# Residue replacements in a minibinder against bacterial inorganic diphosphatase

The target was a bacterial inorganic diphosphatase.

Target sequence: MLSRVPADLSSLPSRDPETGDLLAIIETPRGSRNKYAYDPAFHTFRLKNVLPKGSVFPYDFGFIPSTKADDDDPVDVLVLLDEEIPVGCAITVRLIGAIEAEQRKHGKEWIRNDRLIAIASHAHLHGEVESLKEINPRLIQEIEEFFIQYEKLSGKDFRIVGRCGPKSAQKLLEAGAQRWAKNPTATCSQTLLSAEKDG

Starting binder sequence: GARLKLNEPQARAIAQQAQIYFKDERDRERMFRLLDRVAEAGRPVALTGDEAEAIRALFAFIDKANGTDGAFSLPEDD

Folding the sequences together gives this model.
């Protein structure tokens, strides 16, 4: 019965219905050495990795609900805010751009794995920024270098293919929303259902 | 009438959004029962006029809220 299915944060609307602002679900807070990620099957957040001593996430990292990237996970977002936001918190954000990137496991094809960049809607810091081009490029380079190293330690190659502004980031988001709609993420045991319901 | 077919992942995803869209508990319960019926059927389900209207409104909400165009469709049935 659908009324007895646990809530699924990954299938919330991408936008606040009252304001129209984009919604982000925070997985890993700024300053965390621990990488947390939402697990739809567990209906909660799980510790996925612990970063090497001295390495932390540079900003709050999470996902946009009701989206799907090429790796079947929701589209990732990094929120530029000088405060950490708790694991699982939903916040409203404004897109300012994206770091366009690809990743692969060794021996596999490159897959797009972009990082949307956003400002929290009520942030005092960066509140007037409208485009990634307005951010100190050294800061963006440091973010890029963080993800290259992080993914390498996780056994993946990660490469930057570009940076884009808010209009192009919106198109990346829209593509992710269309991919999700075509094949939404399952929130129950897909293996058991598939074995019994495949025709 | 209009006919609706959804697999279980689609119905679950739509139900999550219906929980947000419908503010009246009775409307939510009616929609959940409809989505349950459609997901269990495994084949297209004929909708009443009121059911089709509610589904079209919900699908329009999903498109607006997620930035999609025709993410889920309810074709006219002759």

All structures and outcomes here were predicted by a model, and none was measured experimentally.

## Design 1: Gln16 to Arg

Binder Gln16, in helix 1, hydrogen-bonded to the backbone of target Pro6 and Asp8 and rested against Ala7, Asp8 and Ser11. The binder bearing Arg here was predicted to underperform the parent sequence, meaning the best design so far.

Arg16 touched target Ser11 and Leu12, and binder Pro9 picked up target Thr185, but the backbone hydrogen bonds were gone. Arginine was probably too long to place its polar end against that stretch of backbone.

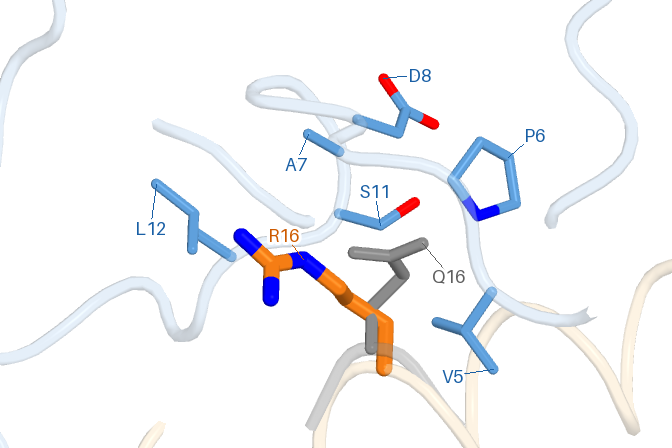
Gln16 to Arg, with the old side chain gray, the new one orange, and target residues including Pro6, Asp8 and Ser11 blue. In every panel, a dashed line is a polar contact in that particular model; the text goes by what most predictions agree on, which may be fewer bonds.

## Design 2: Ala65 to Val

Binder Ala65, in helix 3, made a backbone-to-backbone hydrogen bond with target Arg15. With Ala65 to Val, predicted binding weakened sharply.

The model could not place this binder reliably. Valine branches close to the backbone and suits helices less than alanine, which this starting sequence may have been unable to absorb.

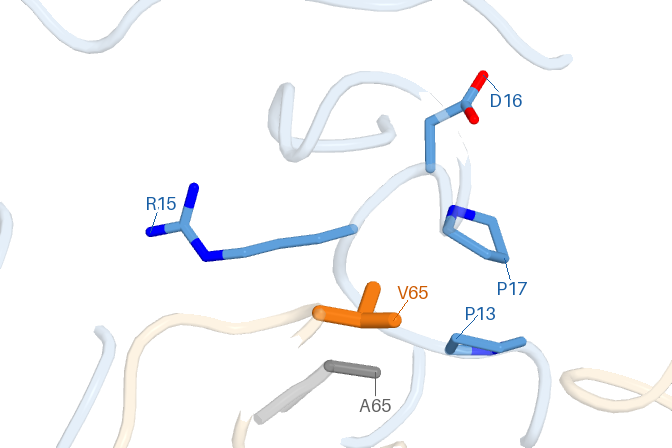
Ala65 to Val, overlaid on the parent pose near target Pro13, Arg15 and Pro17.

## Design 3: Gln16 to Thr

Binder Gln16, with its hydrogen bonds to target Pro6 and Asp8, was replaced by the shorter but still polar threonine. The variant behaved in the model as a severely compromised binder, and Gln stayed.

No dependable complex emerged, so there were no contacts to explain the loss. The starting interface may have relied on glutamine's reach.

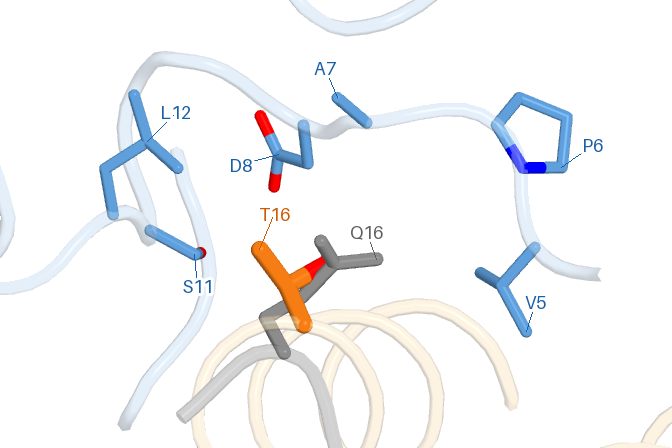
Gln16 to Thr beside target Pro6, Ala7, Asp8 and Ser11.

## Design 4: Thr68 to Leu

Binder Thr68, in the loop after helix 3, lay against Ala177 and Gln178 of a target helix. Carrying Leu there, the binder was predicted to bind better than the parent sequence, and it became the new parent.

Leu68 kept those contacts, reached target Trp180 and Ala181, and hydrogen-bonded through its backbone to Gln178. Binder Pro9, Ile62 and Ala65 gained contacts with target Thr185, Trp180 and Pro13, respectively, while binder Ala13 lost Trp180. The larger nonpolar side chain likely covered this hydrophobic helix face more fully than threonine could.

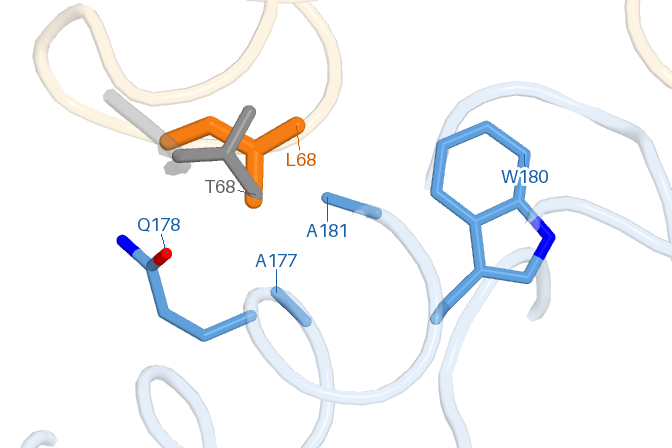
Thr68 to Leu beside target Ala177, Gln178, Trp180 and Ala181.

## Design 5: Gln17 to Arg

Binder Gln17, in helix 1, hydrogen-bonded to target Ser66 and the Ser11 backbone while touching Leu12 and Pro13. From what the model said, Gln17 to Arg likely diminished binding a great deal.

The variant had no trustworthy docked position. A long, charged side chain was presumably hard to fit where a neutral amide had linked separate target loops.

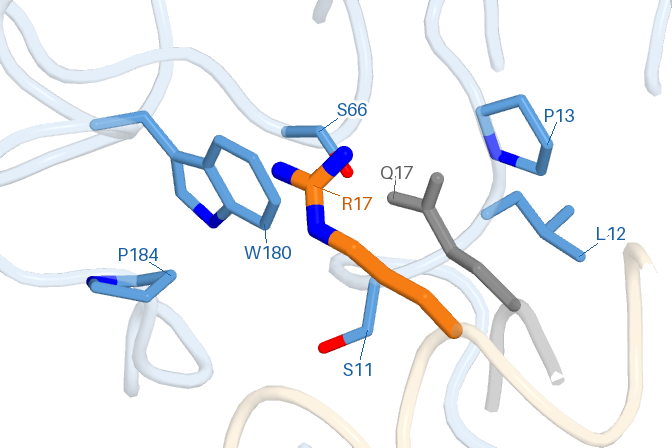
Gln17 to Arg, overlaid on the parent pose near target Ser11, Pro13 and Ser66.

## Design 6: Asp36 to Glu

Binder Asp36, in helix 2, sat against target Met1 and Leu2 and hydrogen-bonded to their backbone. The Glu variant's predicted binding fell far below that of the parent sequence.

Glu36 touched only target Leu2, without the hydrogen bonds. The binder shifted, its Pro9 losing target Thr185 and its Ala65 losing target Pro13. Since the charge was unchanged, the likely culprit was the extra methylene, which would push the carboxylate out of position.

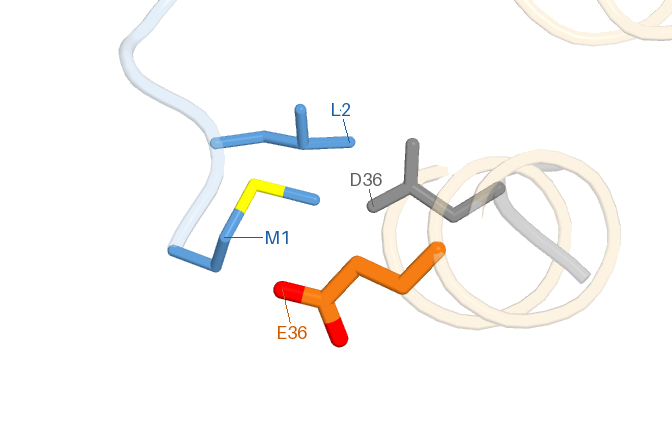
Asp36 to Glu near target Met1 and Leu2, with the parent overlaid on the variant's pose.

## Design 7: Gln17 to Met

Binder Gln17, the link between target Ser11 and Ser66, was replaced by methionine, which is similar in size but nonpolar. The binder bearing Met17 underperformed the parent sequence in the prediction.

Met17 contacted target Leu12, Pro13 and Trp180 but made no hydrogen bonds. Binder Asn66 gained a hydrogen bond to target Ser14, while binder Gln16 lost its bond to target Pro6 and binder Ile62 left target Trp180. Nonpolar packing apparently could not make up for the amide.

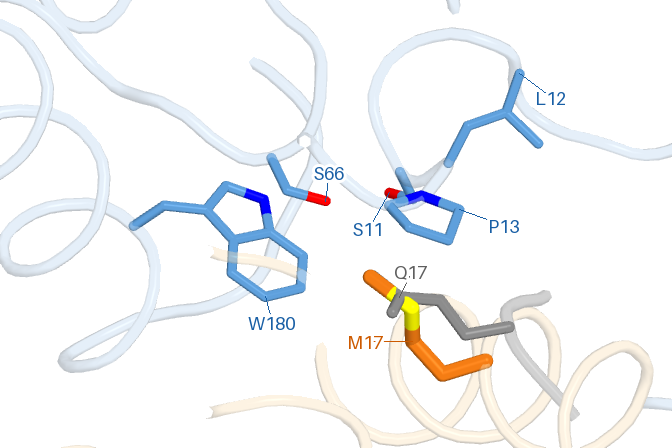
Gln17 to Met among target Leu12, Pro13, Ser66 and Trp180.

## Design 8: Ala65 to Val

Ala65 to Val was tried again, now with Leu68 present. Here binder Ala65 touched target Pro13 and shared backbone hydrogen bonds with Ser14 and Arg15. With Val, predicted binding held steady, and Ala was retained.

Val65 kept these interactions and reached target Pro17, while binder Pro9 lost target Thr185. Only Leu68 separated this from design 2, so firmer packing on the target helix may have made valine tolerable.

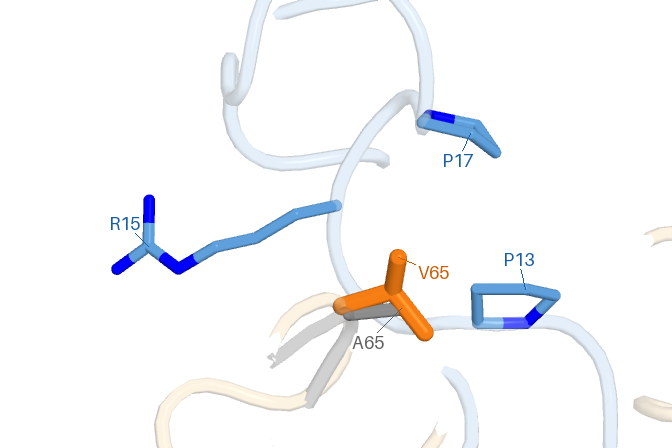
Ala65 to Val beside target Pro13, Arg15 and Pro17.

## Design 9: Gln16 to Thr

Gln16 to Thr was also repeated with Leu68 present. Binder Gln16 still bonded to the backbone of target Pro6 and Asp8 and touched Ala7, Asp8 and Ser11. The variant behaved in the model as an improved binder, so the parent sequence now carried Thr16 and Leu68.

Thr16 kept the bond to target Asp8 and nestled against Ser11 and Leu12. Binder Gln17 gained a hydrogen bond to the target Leu12 backbone, and binder Phe61 met target Pro13. The shorter side chain may have let this loop settle closer, provided Leu68 steadied the complex. Without Leu68, the same replacement had been strongly disfavored.

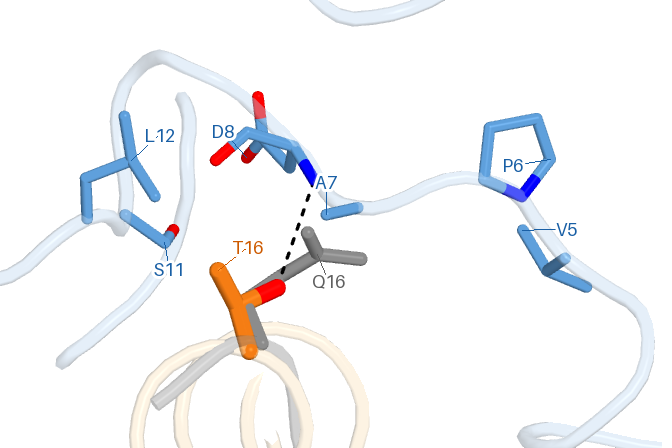
Gln16 to Thr beside target Asp8, Ser11 and Leu12.

## Design 10: Ala65 to Val

In the new parent, binder Ala65 touched target Pro13 and shared a backbone hydrogen bond with Arg15. Carrying Val65, the binder was expected to bind like the parent sequence, so Ala stayed.

Valine added contact with target Pro17 and a backbone bond to Ser14. These brought no evident benefit, perhaps because valine's poorer fit to a helix offset them.

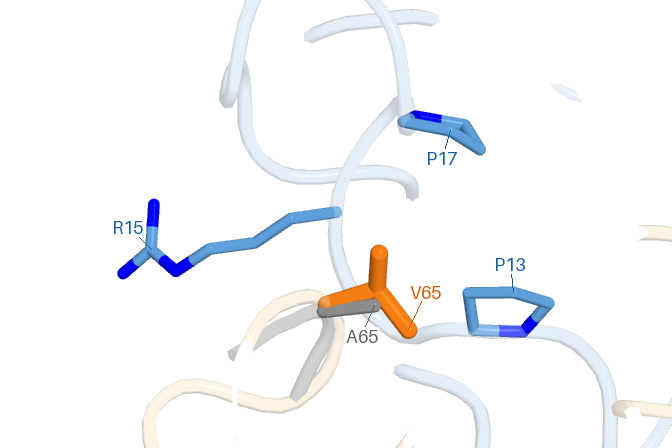
Ala65 to Val with target Pro13, Arg15 and Pro17.

## Design 11: Ala46 to Pro

Binder Ala46 sat in a loop and had no consistent contact with the target. According to the model, Ala46 to Pro likely diminished binding severely.

No reliable binding arrangement was found, and contacts did not explain the result. Proline restricts the backbone and removes its amide hydrogen, so it may have disturbed the binder's own fold.

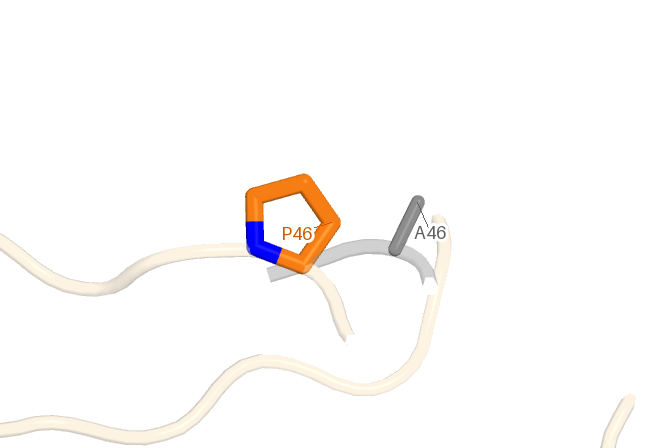
Ala46 to Pro, overlaid on the parent pose, with no target residue close enough to draw.

## Design 12: Gln17 to His

Binder Gln17 now hydrogen-bonded to target Ser66 and the backbone of Ser11 and Leu12, and touched Pro13. The His variant's modelled binding fell short of the parent sequence.

His17 kept the bond to target Ser11 and contacted Pro13 and Trp180, but lost the Leu12 and Ser66 bonds. The binder shifted: its Thr16 lost the bond to target Asp8, its Phe61 left target Pro13, and its Asn66 gained a bond to target Ser14. The rigid ring probably reproduced only part of the amide's geometry.

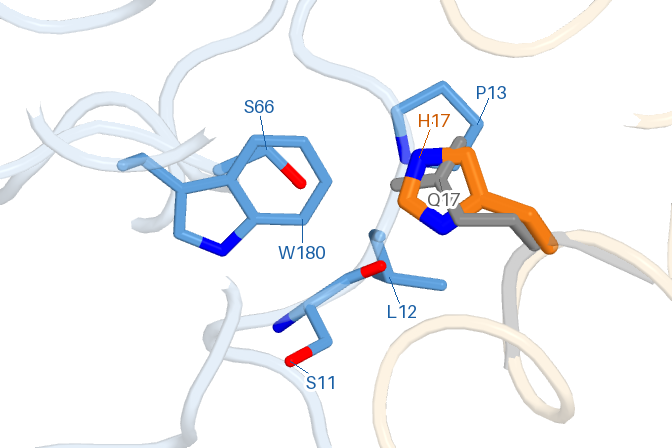
Gln17 to His among target Ser11, Leu12, Pro13, Ser66 and Trp180.

## Design 13: Gln17 to Ile

Isoleucine replaced binder Gln17, the hydrogen-bonding partner of target Ser11, Leu12 and Ser66. The binder bearing Ile17 was predicted to underperform the parent sequence by a wide margin.

Ile17 only grazed target Ser11, Ser66 and Trp180. Binder Phe61 and Ile62 lost target Pro13 and Trp180, respectively, although binder Asn66 gained contact with target Ser14. This branched, nonpolar side chain seemed to lack both the reach and the chemistry for the site.

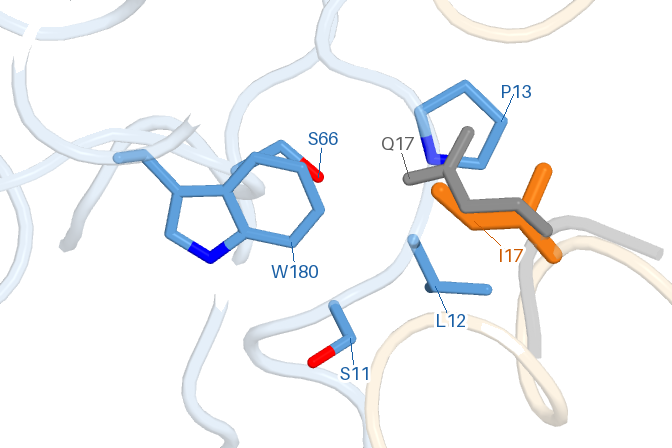
Gln17 to Ile near target Ser11, Ser66 and Trp180.

## Design 14: Gln17 to Phe

Phenylalanine put an aromatic ring where binder Gln17 had bonded to target Ser11, Leu12 and Ser66. With this replacement, computed binding weakened greatly.

Phe17 lay against target Ser11, Leu12, Pro13 and Trp180. As with His, binder Asn66 gained a bond to target Ser14, while binder Thr16 lost its bond to target Asp8 and binder Phe61 left target Pro13. The ring likely covered polar groups without offering them a partner.

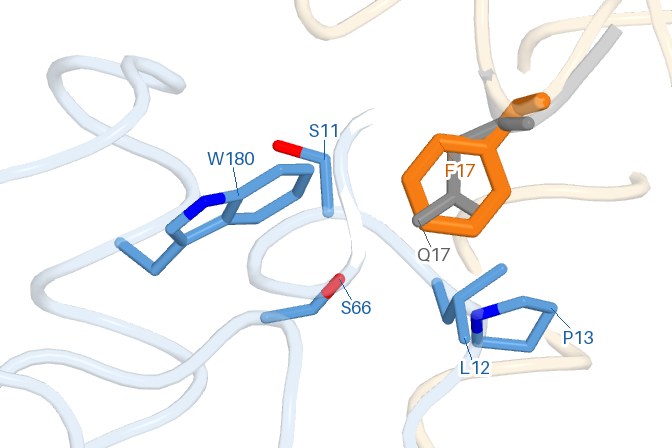
Gln17 to Phe among target Ser11, Leu12, Pro13 and Trp180.

## Design 15: Gln17 to Arg

Arginine again replaced binder Gln17, this time beside Thr16, where the glutamine had bonded to target Leu12 as well as Ser11 and Ser66. The variant behaved in the model as a badly compromised binder.

Once more its placement on the target was uncertain. Shortening the neighboring side chain apparently did not help the site accept arginine's length and charge.

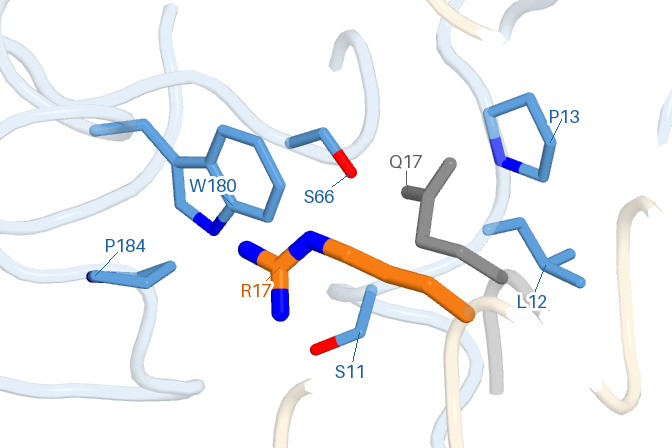
Gln17 to Arg, overlaid on the parent pose near target Ser11, Leu12, Ser66 and Trp180.

## Design 16: Phe72 to Tyr

Binder Phe72, in the loop beyond Leu68, rested on target Trp180, Ala181 and Pro184. Carrying Tyr72, the binder was predicted to bind far worse than the parent sequence.

The model gave no convincing complex to inspect. Tyrosine adds only a hydroxyl, which may have been crowded or left without a hydrogen-bonding partner on this nonpolar patch.

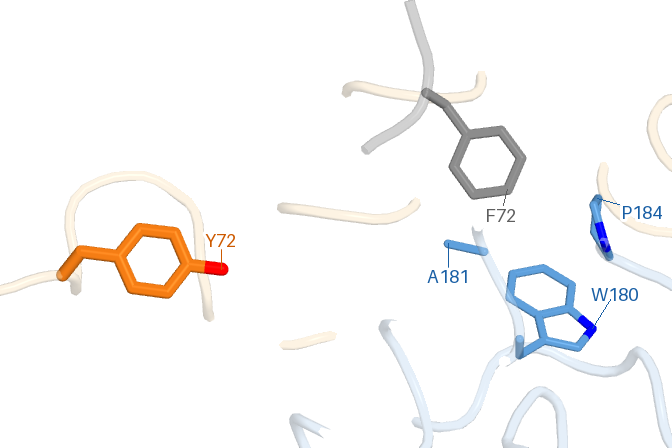
Phe72 to Tyr, overlaid on the parent pose near target Trp180, Ala181 and Pro184.

## Design 17: Gln17 to Tyr

Tyrosine, an aromatic ring with a polar tip, replaced binder Gln17 where it bonded to target Ser11, Leu12 and Ser66. From what the model said, the replacement likely diminished binding greatly.

Tyr17 hydrogen-bonded to target Ser66 and the Leu12 backbone and touched Ser11, Pro13 and Trp180, but lacked the Ser11 backbone bond. Binder Asn66 gained a bond to target Ser14, and binder Phe61 lost target Pro13. Reaching target Ser66 was evidently not enough, and glutamine's slim shape and full bonding pattern probably mattered together.

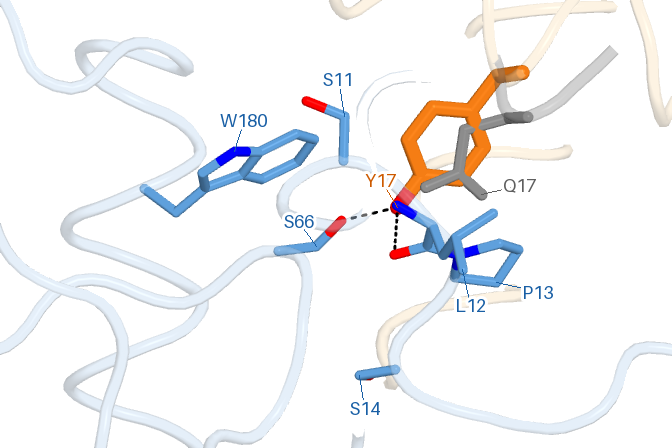
Gln17 to Tyr among target Ser11, Leu12, Pro13, Ser14, Ser66 and Trp180.

## The final design and what the target wants

The best design combined Thr68 to Leu with Gln16 to Thr and was predicted to bind far better than the start.

Final binder sequence: GARLKLNEPQARAIATQAQIYFKDERDRERMFRLLDRVAEAGRPVALTGDEAEAIRALFAFIDKANGLDGAFSLPEDD

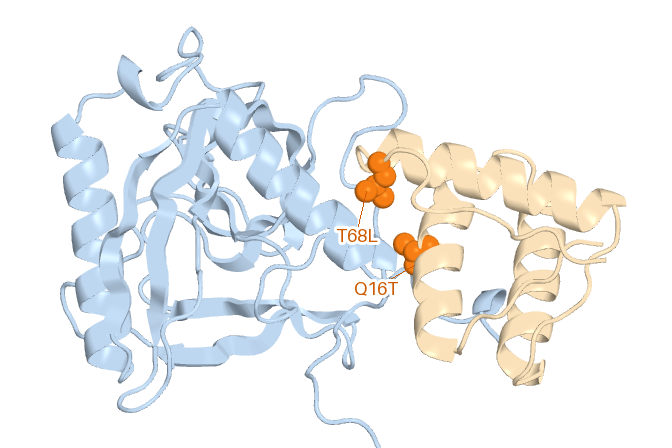
The final complex, with the target pale blue, the binder pale orange, and binder Thr16 and Leu68 as orange spheres.

Along the target's N-terminal segment, the predictions favored polar side chains sized to meet exposed backbone. Binder Gln17, linking target Ser11 and Leu12 with Ser66, beat every charged, aliphatic and aromatic replacement tried. Binder Asp36 suited target Met1 and Leu2 far better than the longer Glu. At binder position 16, Thr was favored against target Asp8, but only once Leu68 was present, and Arg was disfavored in the starting sequence.

Around target Ala177, Trp180 and Ala181, the predictions favored nonpolar packing from binder Leu68 and Phe72, with Ile62 alongside. Binder Ile20 and Phe61 covered target Pro13, though neither was varied, and Ala sufficed at binder position 65, where Val was neutral at best.

The predictions also argued against a hydroxyl on binder Phe72 and against proline at binder position 46, even though that residue lay outside the interface. Overall, they favored a binder that covered the target's hydrophobic helix face while keeping precisely placed hydrogen bonds to its N-terminal backbone.